The starting design was a nanobody directed at a TfoX N-terminal domain-containing protein, and it sat against that target mainly through its CDR3 loop. Structures and binding effects here were all computed, and none was measured.

Target sequence: MRDIMKYYSDDEMKHLRTTFEETVLHWPQVSTKMMFGCPCYQVNGRLFAFLVTNGLVITQLDKADREALSNQHQTTFFQAGKKIVRGWVRLSTNNKKDLDRLMPYVRKGYESALRKE

Starting nanobody, numbered sequentially rather than by an antibody scheme: QVQLVESGGGLVQAGGSLTLSCVASGRTLSDFEMGWFRQAPGKEREFVAAISLSGGSTNYADSVKGRFTISRDDAKNTVYLQMNSLKPEETAVYYCAATEADLPVFDEEYVDYWGQGTQVTVSS

In CDR3, Pro104 and Val105 nestled into a largely hydrophobic patch formed by the target's Tyr7, Met35, Cys38, Cys40, Leu47, Phe50 and Phe78. The binder's Leu103 and Tyr110 lay against target Val85 and Trp88, and its Asp112 paired with target Lys83. Nearby, the binder's Glu33, Ala50, Ser52, Ser57 and Phe106 surrounded target Phe36. Each variant was compared with the working design, the best found up to that point.

The first variant combined S52N, L103F and D107S. Ser52 had hydrogen-bonded to target Asp3 and touched Phe36, Leu103 had rested on target Val85 and Trp88, and Asp107 had grazed target Leu47 and Trp88. Per the model, these changes probably lowered affinity. Asn52 kept only the Phe36 contact, Phe103 met target Ala80 and Trp88, and Ser107 touched Trp88. The binder's Asn59 also lost a hydrogen bond to target Lys33. Lost polar contacts may have contributed, but no single change could be blamed.

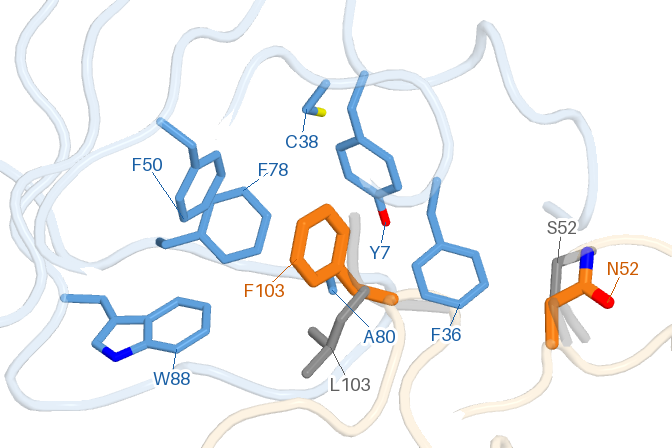
L103F and S52N near target Phe36, Ala80 and Trp88, with old side chains gray, new ones orange and target residues blue. Here and below, any dashes link polar atoms that lie close in one sampled model; some don't hold up in repeat predictions, and the text doesn't count them.

Next came I51L, at a CDR2 residue that only brushed target Phe36. The resulting binder was predicted to be far looser than the working design, and it could not be placed reliably. So faint a contact did not explain so large an effect.

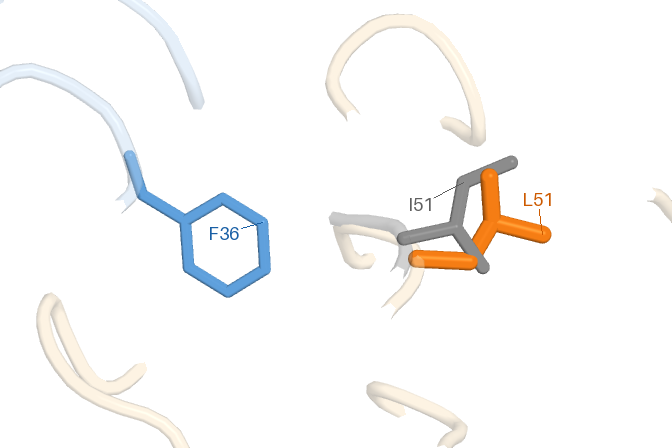
I51L beside target Phe36.

Another variant carried L53V, G56S and T99N. Leu53 and Gly56 had no consistent contact with the target, while Thr99 just reached its Lys83. The computed consequence was weakened binding. Asn99 hydrogen-bonded to Lys83 and Ser56 skimmed target Ile4, but the binder's Val105 left target Cys40 and its Phe106 left target Phe36. Those losses may have outweighed the new bond.

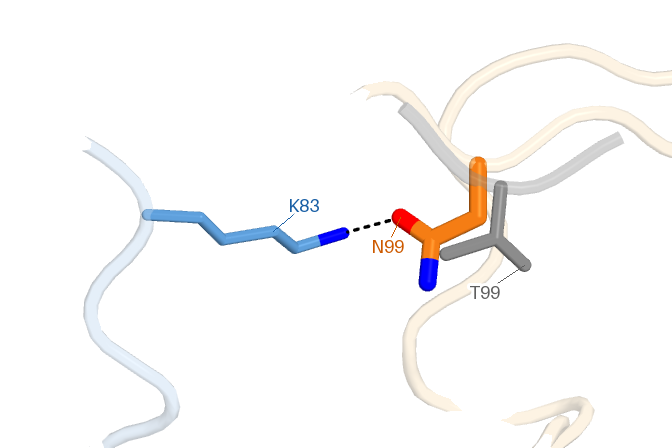
T99N beside target Lys83.

S52K, G56H and S57Y all enlarged CDR2 residues. Both serines had touched target Phe36, Ser52 also bonding to Asp3, while Gly56 had no regular partner. One would expect this variant to bind much more weakly, and its position on the target was uncertain. Three bulky side chains may have crowded the space around Phe36.

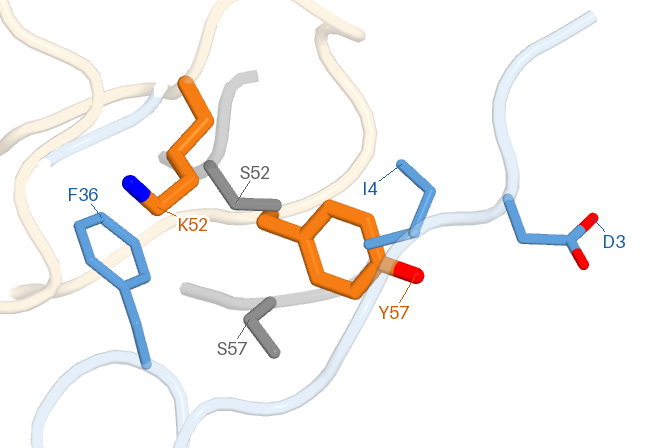
S57Y and S52K near target Asp3, Ile4 and Phe36.

D102I replaced an aspartate that formed a salt bridge with target Lys6, lay near the like-charged Asp3 and bonded through its backbone to Tyr7. For this binder, the change was predicted to hinder binding severely, leaving no dependable arrangement. Isoleucine removed the repulsion but also the salt bridge, and its branched, oily side chain perhaps suited this polar edge poorly.

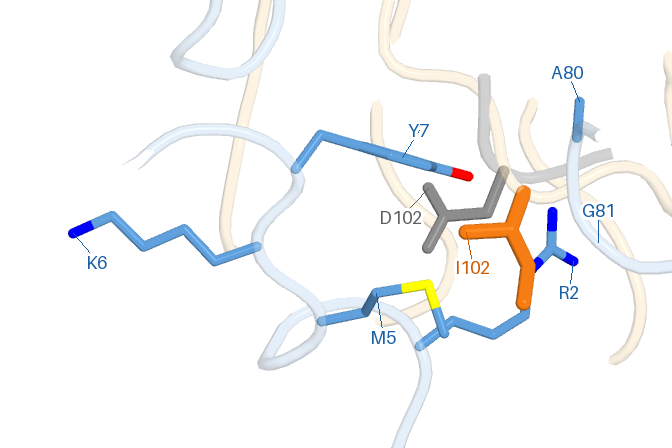
D102I near target Arg2, Lys6 and Tyr7.

E33Y altered a CDR1 residue that leaned on target Phe36. By the model's account, it probably reduced affinity sharply, and no trustworthy complex emerged. Aromatic rings often pair well, but there may have been no room for another beside Phe36.

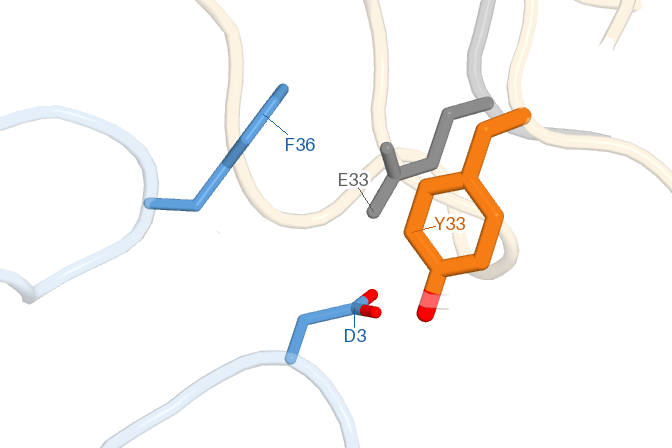
E33Y near target Asp3 and Phe36.

S52Y, L103I and E109K were tried together. Ser52 had contacted target Asp3 and Phe36, Leu103 target Val85 and Trp88, and Glu109, faintly, target Gln60 and Lys116. The result was a much looser predicted binder with no settled placement. Bulk at 52, branching at 103 and a positive charge near target Lys116 were all plausible causes.

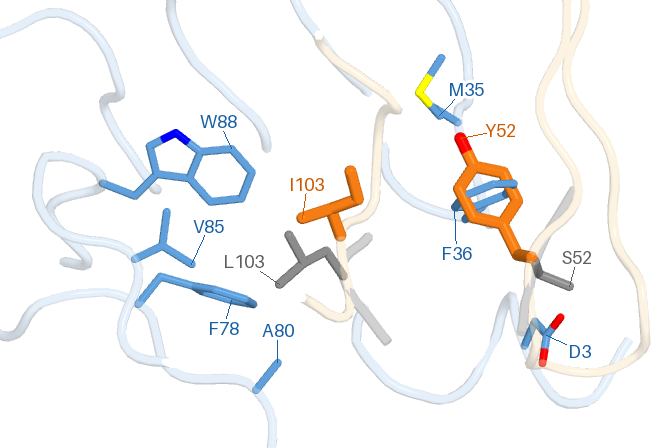
L103I and S52Y, laid onto the earlier design's pose, near target Phe36, Val85 and Trp88.

G56K put a long, charged side chain on a glycine with no lasting target contact. The modelled consequence was greatly weakened binding, without a credible docked position. Glycine can adopt backbone angles that other residues resist, so CDR2 may have relied on it for shape.

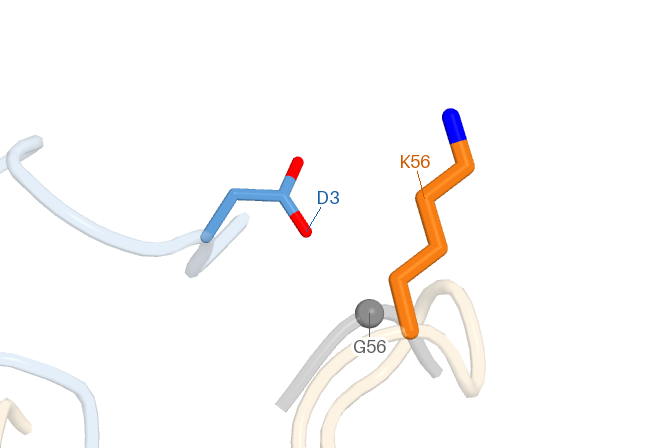
G56K near target Asp3.

S52N, T99D and Y110V followed. Ser52 had engaged target Asp3 and Phe36, and Thr99 had grazed target Lys83. Tyr110 had covered target Val85 and Trp88 while bonding to the backbone of Arg86. One would expect this variant to bind more tightly, and it became the working design. Asn52 retained only Phe36, Asp99 formed a salt bridge with Lys83, and Val110 kept both hydrophobic contacts while its backbone bonded to Lys83. The binder's Leu103 shifted to target Ala80, Pro104 gained a backbone hydrogen bond with target Phe36, and Val105 reached Trp88, although Phe106 left Phe36. CDR3 seemed to have reseated favorably, but this variant alone could not divide the credit.

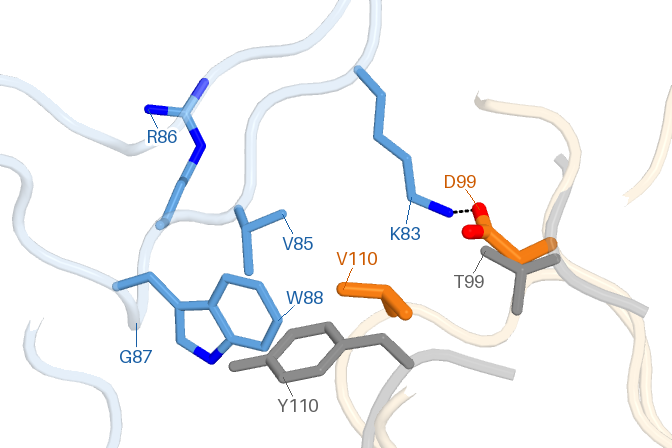
Y110V and T99D near target Lys83, Val85 and Trp88.

D102I was then tried on this background, where Asp102 held only its backbone bond to target Tyr7. For this binder, the change was computed to hinder binding. Ile102 lost that bond and merely skimmed target Tyr7 and Ala80, while the binder's Glu109 lost a hydrogen bond to target Trp88. With no salt bridge at stake this time, the result suggested that aspartate also helped position the loop.

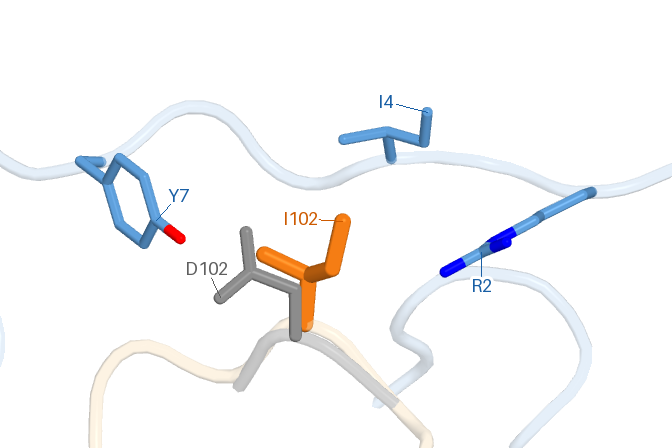
D102I near target Arg2, Ile4 and Tyr7.

P104M replaced the proline that sat among target Tyr7, Cys38, Phe50 and Phe78 and bonded to the backbone of Phe36. Per the model, it probably lowered affinity a great deal. Methionine kept the four side-chain contacts and added target Val52, but the backbone bond vanished. The binder's Glu33 also parted from Phe36, and its Asn59 from target Lys33. Proline's compact, rigid ring likely mattered more than extra reach.

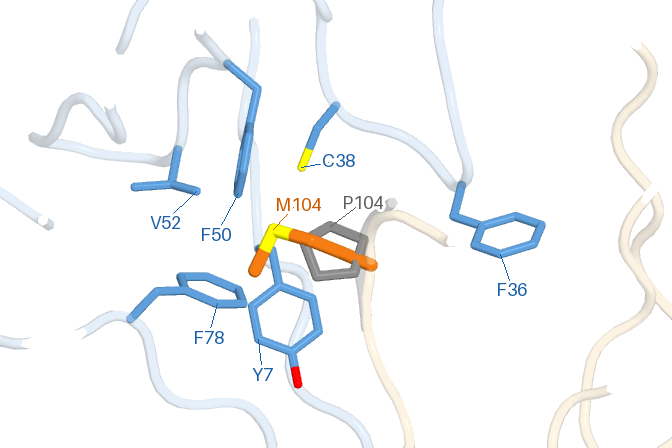
P104M among target Tyr7, Phe36, Cys38, Phe50, Val52 and Phe78.

V110Y restored tyrosine where valine touched target Val85 and Trp88 and bonded through its backbone to Lys83. This gave a looser predicted binder than the working design. Tyrosine made the same contacts, but the binder's Leu103 returned to Val85 and Trp88, Pro104 lost its bond with target Phe36, and Ala50 lost touch with Phe36. This reversal isolated a benefit of valine, whose smaller size probably let the rest of the loop settle.

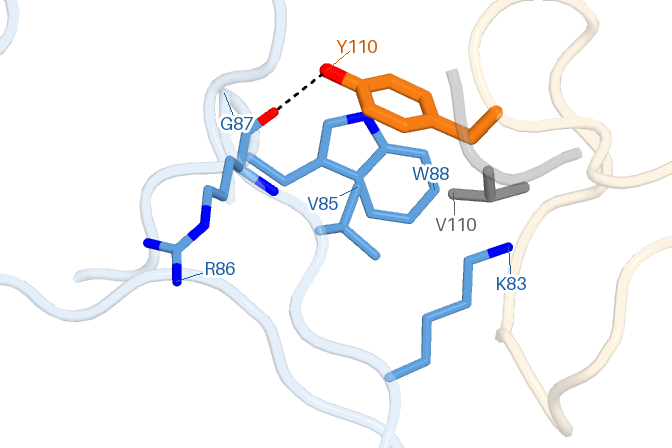
V110Y near target Lys83, Val85 and Trp88.

D99Y, A101L and L103R came as a set. Asp99 had paired with target Lys83, Ala101 had rested against that lysine, and Leu103 had touched target Ala80. The expected consequence was much weaker binding, with no convincing fit. Removing an acid while adding bulk and positive charge may have been unwelcome around Lys83.

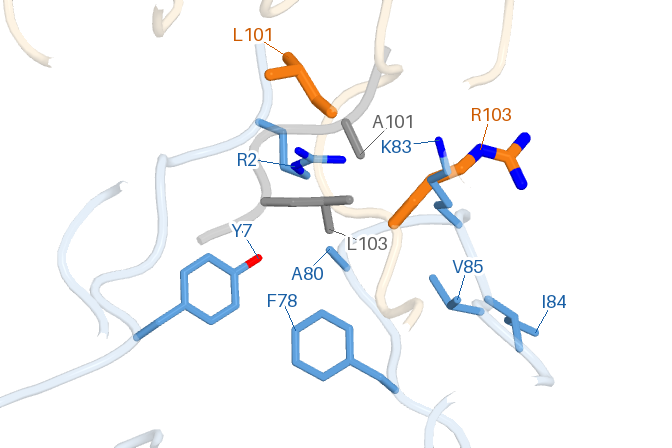
L103R and A101L, laid onto the earlier design's pose, near target Phe78, Ala80 and Lys83.

I51V, D99Y and V110W altered Ile51, which brushed target Phe36, Asp99, the partner of target Lys83, and Val110, which lay on target Val85 and Trp88. One would expect far weaker binding from this variant, whose placement was unresolved. Tryptophan may have been too large, as tyrosine seemed to be at 110, though the other changes could also have been responsible.

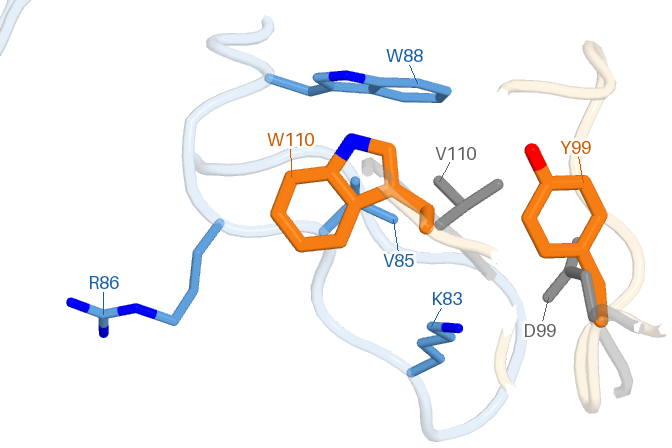
V110W and D99Y near target Lys83, Val85 and Trp88.

D99Y was also joined with P104L and V110I. These replaced the acid at target Lys83, the proline in the hydrophobic patch and the valine against target Val85 and Trp88. Together they were predicted to hinder binding greatly, and the model offered no firm arrangement. Losing proline was a likely contributor, given P104M. Tyr99 never appeared alone, so its share remained unknown.

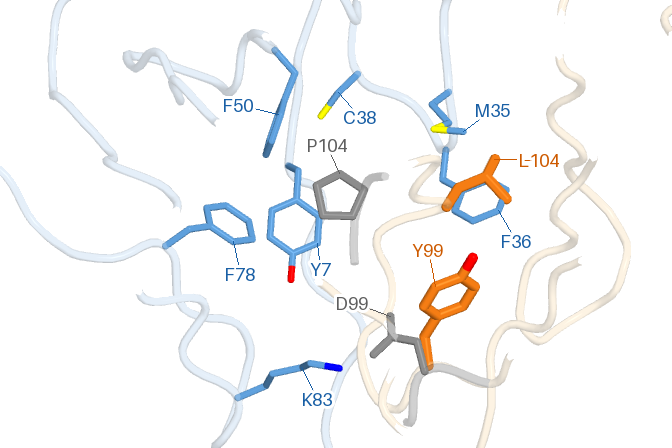
P104L and D99Y, laid onto the earlier design's pose, near target Tyr7, Phe50, Phe78 and Lys83.

E109L replaced a glutamate that hydrogen-bonded to target Trp88 in the working design. According to the model, it probably cut affinity steeply, and the binder found no reliable seat. Leucine's side chain cannot form hydrogen bonds, so this position may have needed a polar group.

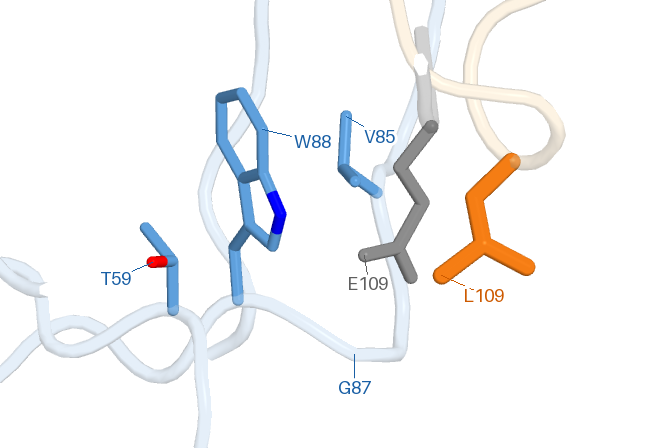
E109L near target Val85 and Trp88.

I51L was tested again on the current background, with Ile51 still only grazing target Phe36. The resulting binder was predicted to be tighter, and it became the working design. Leu51 touched Phe36 just as lightly, so the contacts did not explain the gain. The same change had been very costly in the starting design, which suggested that its effect depended on other residues, perhaps the adjacent Asn52.

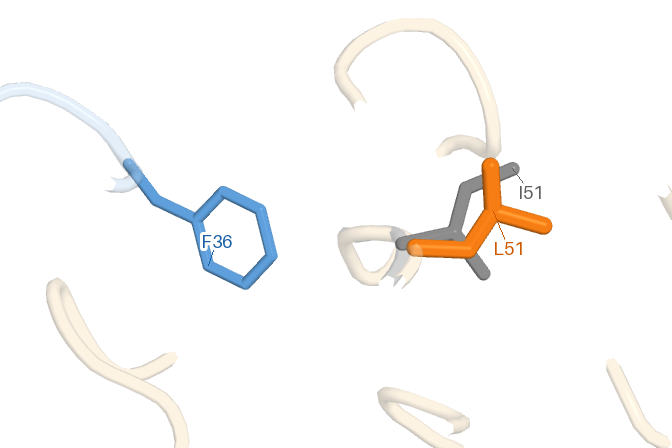
I51L next to target Phe36.

L103D introduced an acid where leucine rested on target Ala80. The computed consequence was roughly preserved binding, and the working design was retained. Asp103 still touched Ala80, and the binder's Ala101 and Val110 joined it there, while Asp99 lost its salt bridge with target Lys83 and Val110 left target Val85. Gains and losses may have balanced, and neither a hydrophobic residue at 103 nor that salt bridge appeared indispensable.

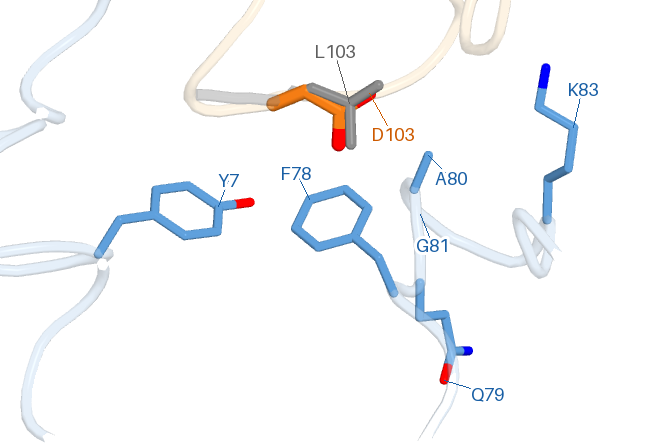
L103D near target Phe78, Ala80 and Lys83.

The best design overall carried I51L, S52N, T99D and Y110V. It was predicted to bind far better than the start, with moderate confidence in the modelled interface.

Final sequence: QVQLVESGGGLVQAGGSLTLSCVASGRTLSDFEMGWFRQAPGKEREFVAALNLSGGSTNYADSVKGRFTISRDDAKNTVYLQMNSLKPEETAVYYCAADEADLPVFDEEVVDYWGQGTQVTVSS

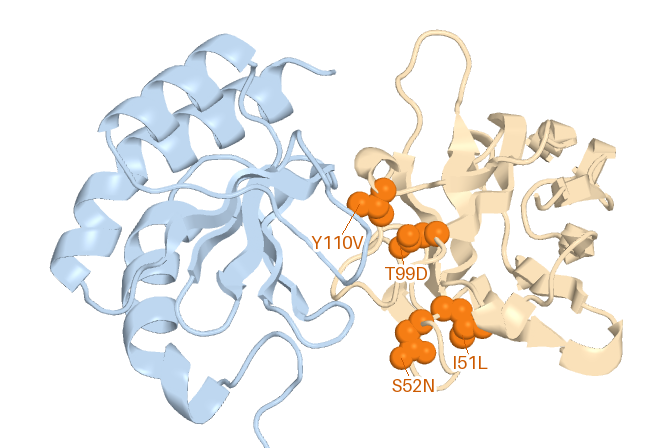
The final complex, with the target pale blue, the binder pale orange and the side chains that differ from the start as orange spheres.

For this target, the predictions favored a compact CDR3 tip, with Pro104 and Val105 filling the patch around target Tyr7, Met35, Cys38, Cys40, Phe50 and Phe78. They preferred valine to tyrosine at binder position 110, against target Val85 and Trp88, and kept Asp102 near target Tyr7 and Glu109 beside Trp88. The acidic Asp99 and Asp112 complemented target Lys83, although neither was shown to be essential. Position 103 tolerated leucine or aspartate.

Around target Phe36, the favored design used the binder's Glu33, Ala50, Asn52 and Ser57, while its Phe47 and Asn59 held target Met35 and Lys33. Leucine at 51 was favored only after the changes at 52, 99 and 110. The predictions argued against bulky residues around Phe36, replacing Gly56 or Pro104, and putting hydrophobic side chains at 102 or 109.